The chemical problem at this site is how to cover a broad, mostly helical surface of leucines and aromatic rings while accommodating the charged residues scattered around them. The target is a nucleotidyltransferase domain-containing protein from unclassified Candidatus Hadarchaeia, and the binder is a nanobody of 126 residues. Every structure and binding effect here is computed rather than measured.

Target sequence: MDGNWGTREMELIYGDKLVKEAVERIRKLDEKGKVQFITLYGSLVKSREGKLSDIDIAIYYDADARERFSFRVRAQGRLGGRFDIQIFQDLPTYVKKEIVSGGKVLFYKDYDFLFNVYLGTLREYSDFEKYLNTYYSYLEGVEIEEAR

Starting nanobody: QVQLVESGGGLVQAGGSLRLSCAVSGRTSGILFMGWFRQAPGKEREFVATIIWRGGETLYADSVKGRFTISRDTAKNMVFLQMNSLKIEDTALYYCAVLAFGSDDDSEYLRLKAYWGQGTQVTVSS

Structure prediction before any mutation:
């Protein structure tokens, strides 16, 4: 470190280190290679300030429900209370859509697998055309409407 | 990372046809959807048509089904909108849009990003 960091830049670097360490620990736990991807979502992505469980991680673990539950418990135990560990497949649809729309992909094993899960999640909306319109507007929002 | 270049708009009489084109350059490996949206004065932007990049499946708004056809050229990273039987209510600013995985500036992390063109005007006269 150069020693003349701004407070904002140091906070971003420190948060990135915590996330990278979490990914490494999750991947070490994955002895069978069943983690397909890991995402960051929730309050950290939305700039919430909080001390308890303020880092939300969703893991896609390609296994049956019993193994998914077991892996979630082990990952939660290894990472501790700063993290909230969830299994992507077991989340309600609205949470899955929040993850794919606004989350960050921290790790993926197979890009085609990631692509297909994201595509499938987006297509589960009962009114897919409205979702696409809303989602594009949310990401590019006010600037496009104001400027043009 | 991704740049969009649109063309093909213009003035056309009702019942006529236009073909819009959109070329995508830069980092295109993560494209999920390419498509078209439109915005008429005083109205919200609305979905027109999209194509799922890898499989080629198409989706259309009900208001344009049977009249508009979206197609792609994957080798040139282009999408096209063939607009037939144009109506006055099709008058709008048409935007090419891409939904793709993109990287954050300084990390290995991916997120979905939307990329928009500047729009091309389609005006349908009676």
């Amino acid at each position: 470190m150069d020693g003349n960091w701004g407070t904002r830049e140091m906070e971003l670097i420190y948060g990135d280190k915590l996330v990278k360490e979490a990914v490494e620990r999750i991947r070490k736990l994955d002895e069978k290679g069943k983690v397909q991807f890991i995402t960051l979502y929730g309050s950290l992505v939305k700039s919430r300030e909080g001390k308890l469980s303020d880092i939300d991680i969703a893991i896609y673990y390609d296994a049956d429900a019993r193994e998914r539950f077991s892996f979630r418990v082990r990952a939660q135990g290894r990472l501790g209370g700063r993290f909230d560990i969830q299994i992507f497949q077991d989340l309600p649809t609205y949470v899955k859509k929040e993850i794919v729309s606004g989350g960050k992909v921290l790790f993926y094993k197979d890009y085609d697998f990631l692509f297909n899960v994201y595509l499938g999640t987006l297509r589960e909306y009962s009114d897919f055309e409205k979702y696409l319109n809303t989602y594009y507007s949310y990401l590019e929002g006010v600037e496009i409407e104001e400027a043009r | 990372q991704v740049q969009l270049v649109e063309s093909g708009g213009g003035l056309v009489q009702a019942g006529g046809s236009l073909r819009l084109s959109c070329a995508v350059s830069g980092r295109t490996s993560g494209i999920l959807f390419m498509g078209w949206f439109r915005q008429a004065p005083g109205k919200e932007r609305e979905f027109v048509a999209t194509i799922i990049w890898r499989g080629g499946e198409t989706l259309y708004a009900d208001s344009v089904k049977g009249r508009f056809t979206i197609s792609r050229d994957t080798a040139k990273n282009m999408v096209f909108l063939q607009m037939n039987s144009l109506k006055i209510e099709d008058t709008a600013l048409y935007y090419c849009a891409v939904l793709a995985f993109g990287s954050d500036d300084d990390s290995e992390y991916l997120r979905l990003k939307a990329y928009w063109g500047q729009g091309t005007q389609v005006t349908v006269s009676s």

Numbering runs sequentially along each chain, with no antibody scheme. Initially, the binder's CDR1 and CDR2 cover target Phe115, Leu119 and Phe128, and its framework lies against target Leu132 and Tyr136. CDR3 stretches from that tyrosine to the target strand carrying Val105.

Round 1 changes the binder's leucine 32 to methionine and leucine 59 to isoleucine, and the predicted verdict is improved binding. In CDR1, Met32 keeps the contact with target Phe115 and adds Leu119, plausibly through its longer, flexible chain. In CDR2, Ile59 meets target Phe128 as leucine did. Neither mutation can be credited alone, and both go forward.

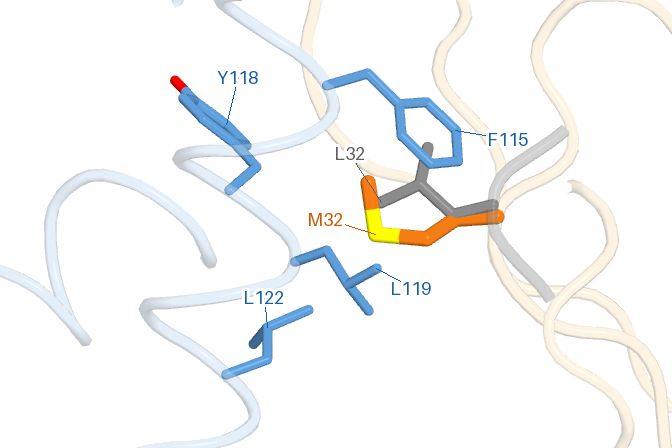
Leucine 32 to methionine, with the old side chain gray, the new one orange, and target Phe115, Tyr118, Leu119 and Leu122 blue. These views use one predicted model apiece and draw its polar contacts as dashes; the text goes by what most predictions agree on, which may be fewer bonds.

In round 2, leucine 99 to phenylalanine makes the modelled interaction weaker than in the best design so far. This CDR3 residue still rests on target Tyr136 but loses its backbone hydrogen bond to it, and binder Ala97 leaves the same tyrosine. The larger ring probably disturbs a close fit, and leucine stays.

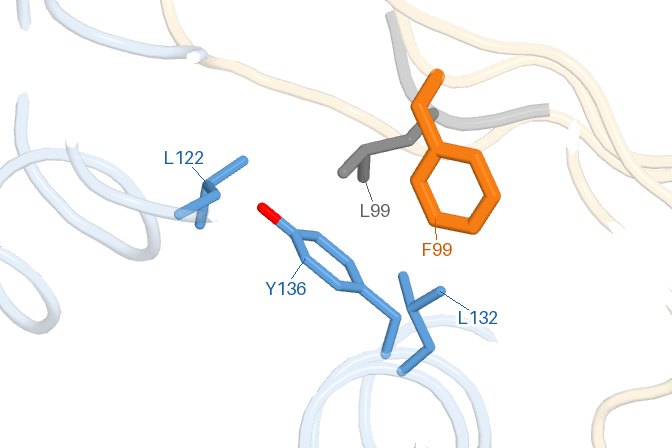
Leucine 99 to phenylalanine, beside target Leu122, Leu132 and Tyr136.

The isoleucine 59 to valine form, in round 3, is predicted to grip the target about as tightly. Valine still reaches target Phe128, so the extra carbon of isoleucine seems to matter little. A new hydrogen bond from binder Trp116 to target Glu140 brings no evident benefit, and Ile59 remains.

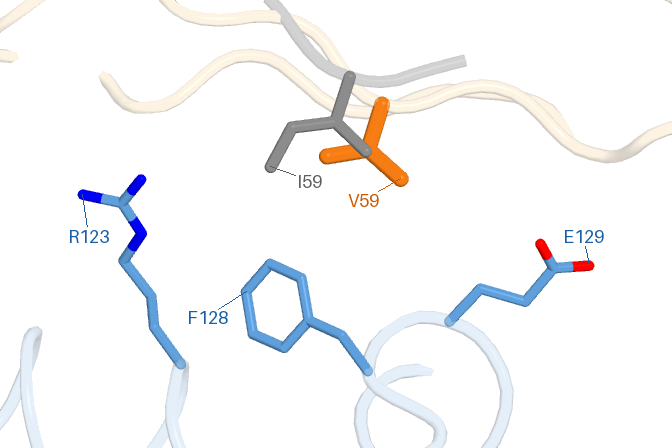
Isoleucine 59 to valine, near target Arg123, Phe128 and Glu129.

Carrying leucine 110 to isoleucine and tyrosine 115 to tryptophan, both in CDR3, the computed complex of round 4 appears about as stable as before. Ile110 preserves the main-chain hydrogen bond with target Val105 and the packing against Val105 and Tyr108, as one might expect of an isomer. Neither ring at binder position 115 engages the target consistently. The pair is not kept.

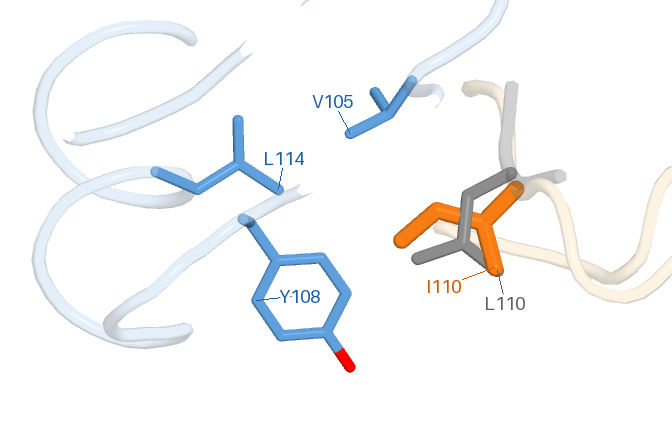
Leucine 110 to isoleucine, with target Val105, Tyr108 and Leu114.

Round 5 takes arginine 54 to tyrosine, which the model says likely diminishes binding. Both side chains lie against target Phe115 from CDR2, but only arginine makes a salt bridge with target Asp112. Losing that charge pair is a reasonable explanation, although binder Met32 and Phe101 also give up some packing. Arginine is retained.

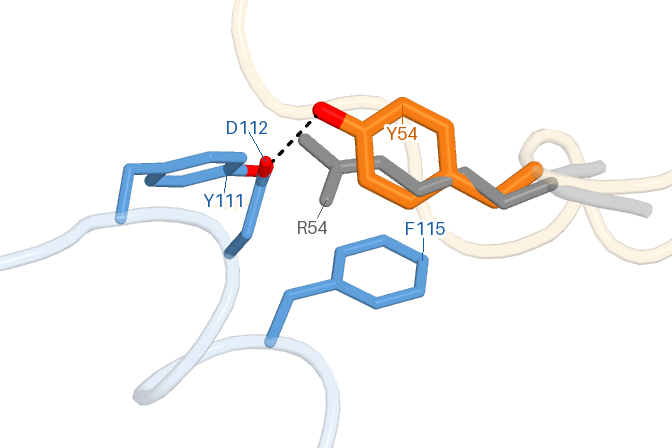
Arginine 54 to tyrosine, beside target Tyr111, Asp112 and Phe115.

For tyrosine 109 to arginine, in round 6, the predicted verdict is much worse binding. This CDR3 tyrosine lies along target Lys104, Val105 and Leu106. Arginine gains a salt bridge with target Asp16, but loses Val105 and brings its positive charge close to Lys104. Repulsion and the missing ring apparently outweigh the new bridge, and the mutation is dropped.

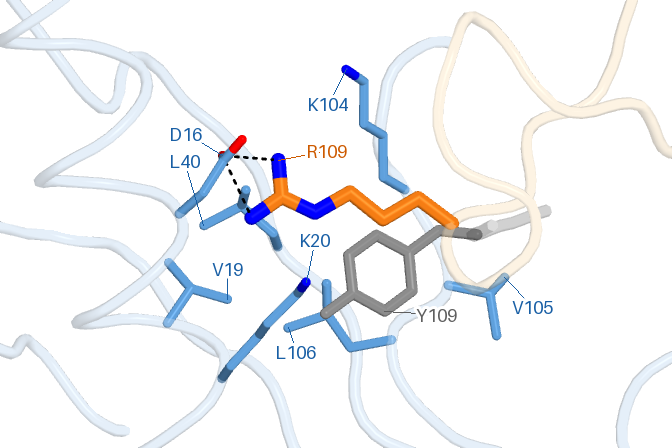
Tyrosine 109 to arginine, among target Asp16, Lys104, Val105 and Leu106.

In round 7, glycine 30 to alanine and valine 98 to threonine leave the computed interaction neither clearly stronger nor weaker. Both positions are marginal: Ala30 in CDR1 only brushes target Tyr111 and Phe115, while Thr98 in CDR3 gives up a glancing contact with target Tyr136. Some packing by binder Phe37 and Ala114 disappears without apparent cost. Neither mutation goes forward.

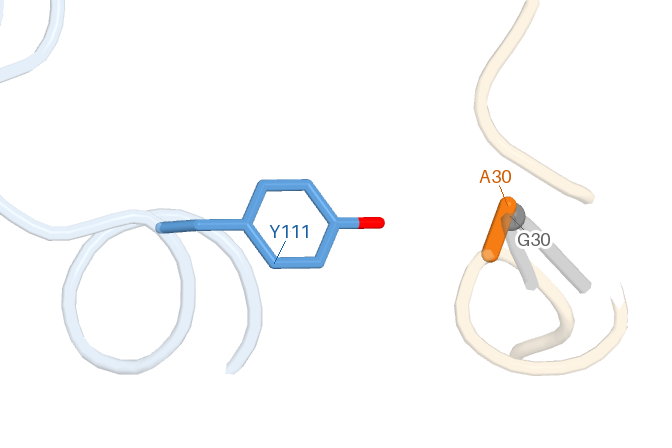
Glycine 30 to alanine, near target Tyr111.

With methionine 32 to leucine and phenylalanine 33 to leucine, the round 8 binder is expected to hold the target less tightly. Reverting position 32 removes its contact with target Leu119. Phe33 sat against target Leu119 and Phe128, whereas Leu33 only grazes the surface. CDR1 probably needs reach and bulk to cover this hydrophobic patch, though the two effects cannot be separated. Met32 and Phe33 stay.

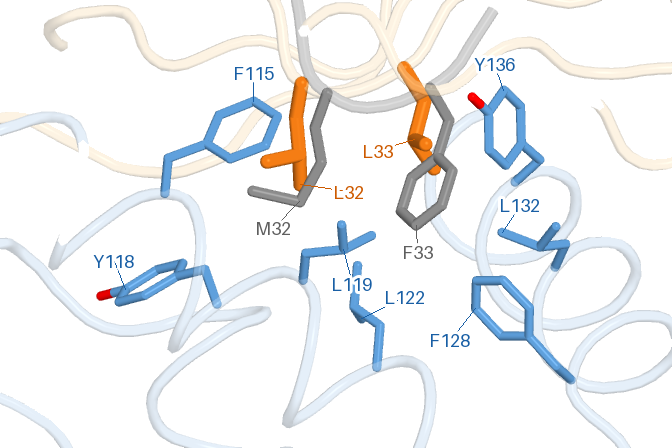
Methionine 32 to leucine and phenylalanine 33 to leucine, facing target Phe115, Leu119, Phe128 and Leu132.

With glutamate 57 to proline, in round 9, the modelled complex looks about as stable as the best design so far. This CDR2 position trades a salt bridge with target Arg123 for packing against the same residue, which suggests that the bridge is replaceable. Without a gain, glutamate remains.

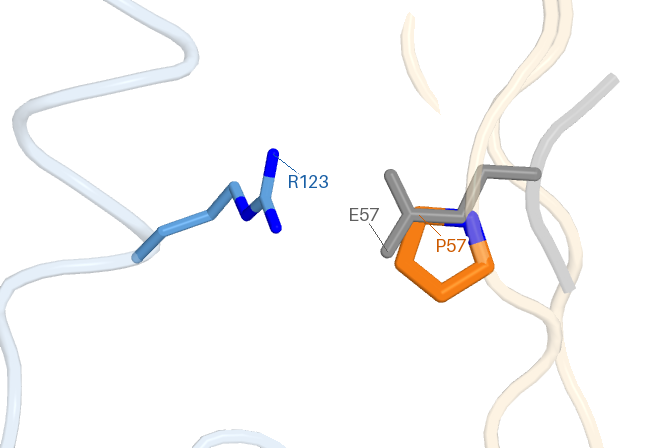
Glutamate 57 to proline, beside target Arg123.

Round 10 combines arginine 54 to serine with tyrosine 109 to phenylalanine, and by the model's account binding likely weakens. Serine keeps target Phe115 but cannot form the salt bridge with Asp112. Phe109 holds target Lys104 and Leu106 while exchanging Val105 for Val19 and Lys20. The lost bridge echoes round 5, but either mutation could be responsible, and both are discarded.

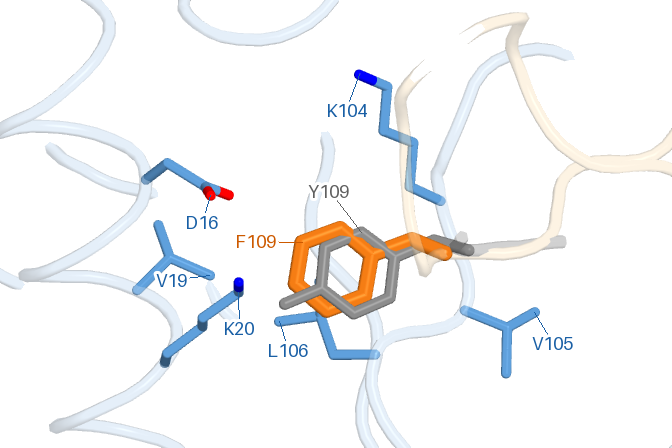
Tyrosine 109 to phenylalanine, with target Val19, Lys20, Lys104, Val105 and Leu106.

Round 11 changes alanine 114 to arginine in CDR3, and predicted binding improves. Alanine sat against target Tyr136 and Leu139, whereas arginine here only skims target Tyr131, Tyr135, Tyr138 and Val142. These contacts do not explain the gain, but Arg114 joins the best design so far.

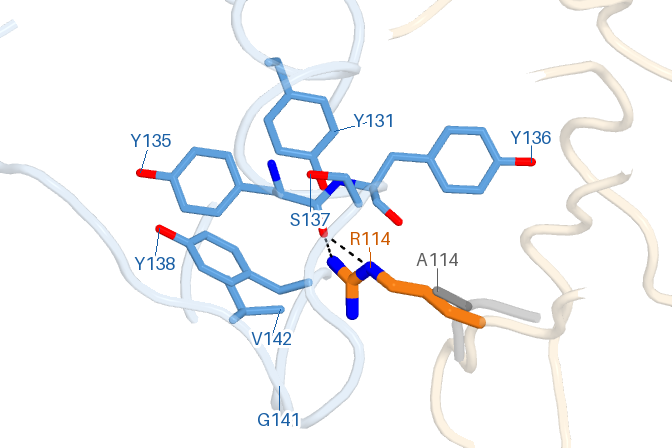
Alanine 114 to arginine, near target Tyr131, Tyr135, Tyr136, Tyr138 and Val142.

Against that design, glutamate 57 to tryptophan in round 12 makes the modelled interaction far weaker. The salt bridge with target Arg123 gives way to a faint contact, and the nanobody shifts on the target. Since proline was tolerated without the bridge, the bulk of the indole is the likelier cause. Glutamate is kept.

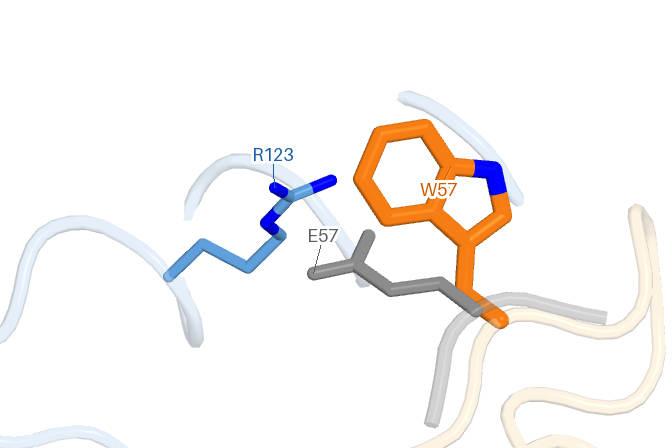
Glutamate 57 to tryptophan, beside target Arg123.

The isoleucine 31 to glycine form, in round 13, is predicted to grip less tightly. Either residue makes only slight contact with target Phe115, so the effect may be indirect. Glycine could loosen CDR1 or withdraw support from nearby residues, and binder Phe101 does lose its contact with Phe115. Isoleucine stays.

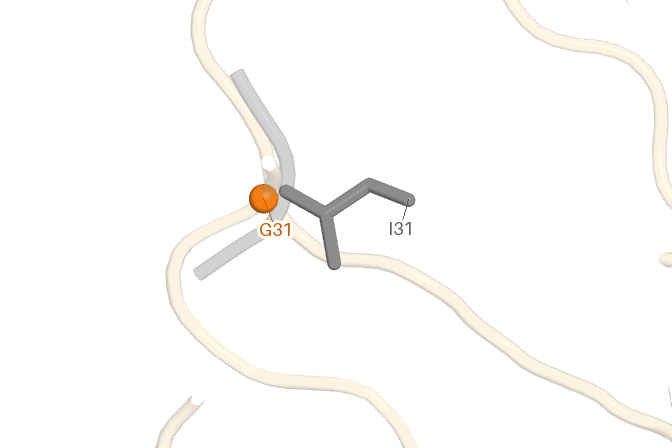
Isoleucine 31 to glycine, with no target residue close enough to be drawn.

Carrying tyrosine 109 to methionine, the computed complex of round 14 appears less stable. Tyrosine covers target Val105 and Leu106, while methionine keeps only Leu106. No charge is introduced this time, which suggests that the broad ring itself suits this strand. Tyrosine is retained.

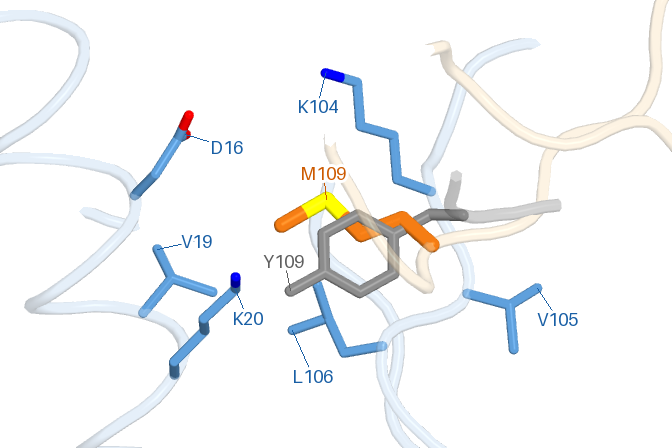
Tyrosine 109 to methionine, among target Asp16, Lys104, Val105 and Leu106.

Round 15 brings phenylalanine 101 to leucine and glycine 102 to leucine, a CDR3 pair that the model says likely enhances binding. Leu101 keeps target Tyr111, Leu114 and Tyr118, loses Phe115, and gains a backbone hydrogen bond to Tyr111. Position 102 has no lasting target contact before or after. Further along the loop, Leu110 picks up target Tyr111 and Leu112 picks up target Val100 and Leu122, while binder Asp104 loses its salt bridge with target Lys104. The loop seems to settle into better hydrophobic packing, through either mutation or both, and the two go forward.

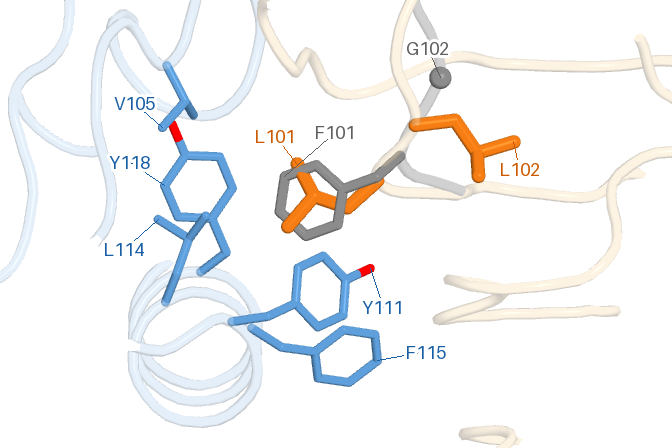
Phenylalanine 101 to leucine and glycine 102 to leucine, with target Tyr111, Leu114, Phe115 and Tyr118.

For glycine 30 to threonine, in round 16, predicted binding holds about steady. Threonine, like glycine, only brushes target Tyr111 and Phe115, which fits a peripheral position that tolerates small side chains. Glycine remains.

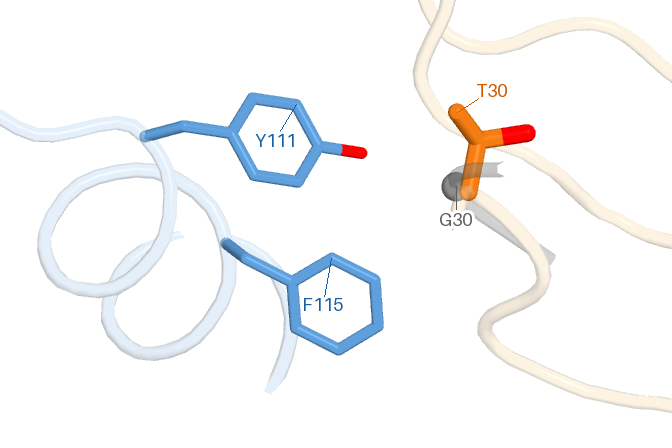
Glycine 30 to threonine, near target Tyr111 and Phe115.

The best design overall comes from round 15 and differs from the start by Met32, Ile59, Leu101, Leu102 and Arg114. It is predicted to bind far better than the starting nanobody, with a confidently modelled interface. In this structure, Arg114 lies against target Tyr136 and Leu139 and hydrogen bonds to the backbone of Tyr136.

Final nanobody: QVQLVESGGGLVQAGGSLRLSCAVSGRTSGIMFMGWFRQAPGKEREFVATIIWRGGETIYADSVKGRFTISRDTAKNMVFLQMNSLKIEDTALYYCAVLALLSDDDSEYLRLKRYWGQGTQVTVSS

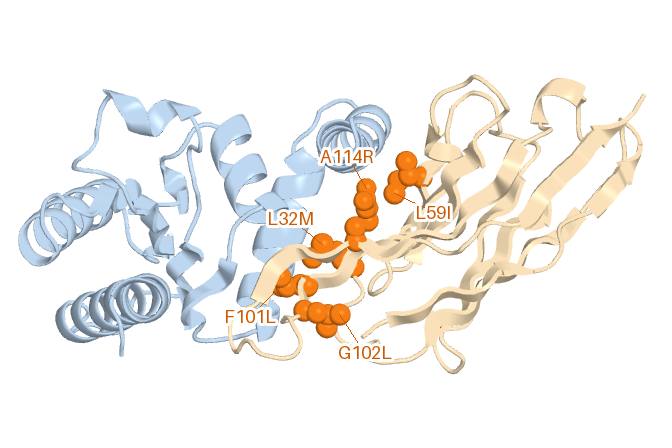
The whole final complex, with the target pale blue, the binder pale orange, and the side chains that differ from the start as orange spheres.

The predictions favor a binder that covers this target with well-fitted hydrophobic side chains. In CDR1, that means Met32 and Phe33 over target Phe115, Leu119 and Phe128, with isoleucine preferred to glycine at 31. In CDR3, it means leucines at 99, 101 and 112, a tyrosine at 109 along the target strand, and a branched aliphatic residue at 110, where the main chain bonds to target Val105. Framework Phe37 and Trp116 cover target Tyr136, although neither was varied, and the gains with Met32 and Leu101 come only alongside Ile59 and Leu102, respectively.

Among the binder's charged residues, the predictions favor Arg54 opposite target Asp112 and arginine over alanine at 114, while the salt bridge from position 57 appears optional. They disfavor large rings at 57 and 99, shortening the CDR1 pair at 32 and 33, and giving up the ring at 109, above all for a positive charge beside target Lys104.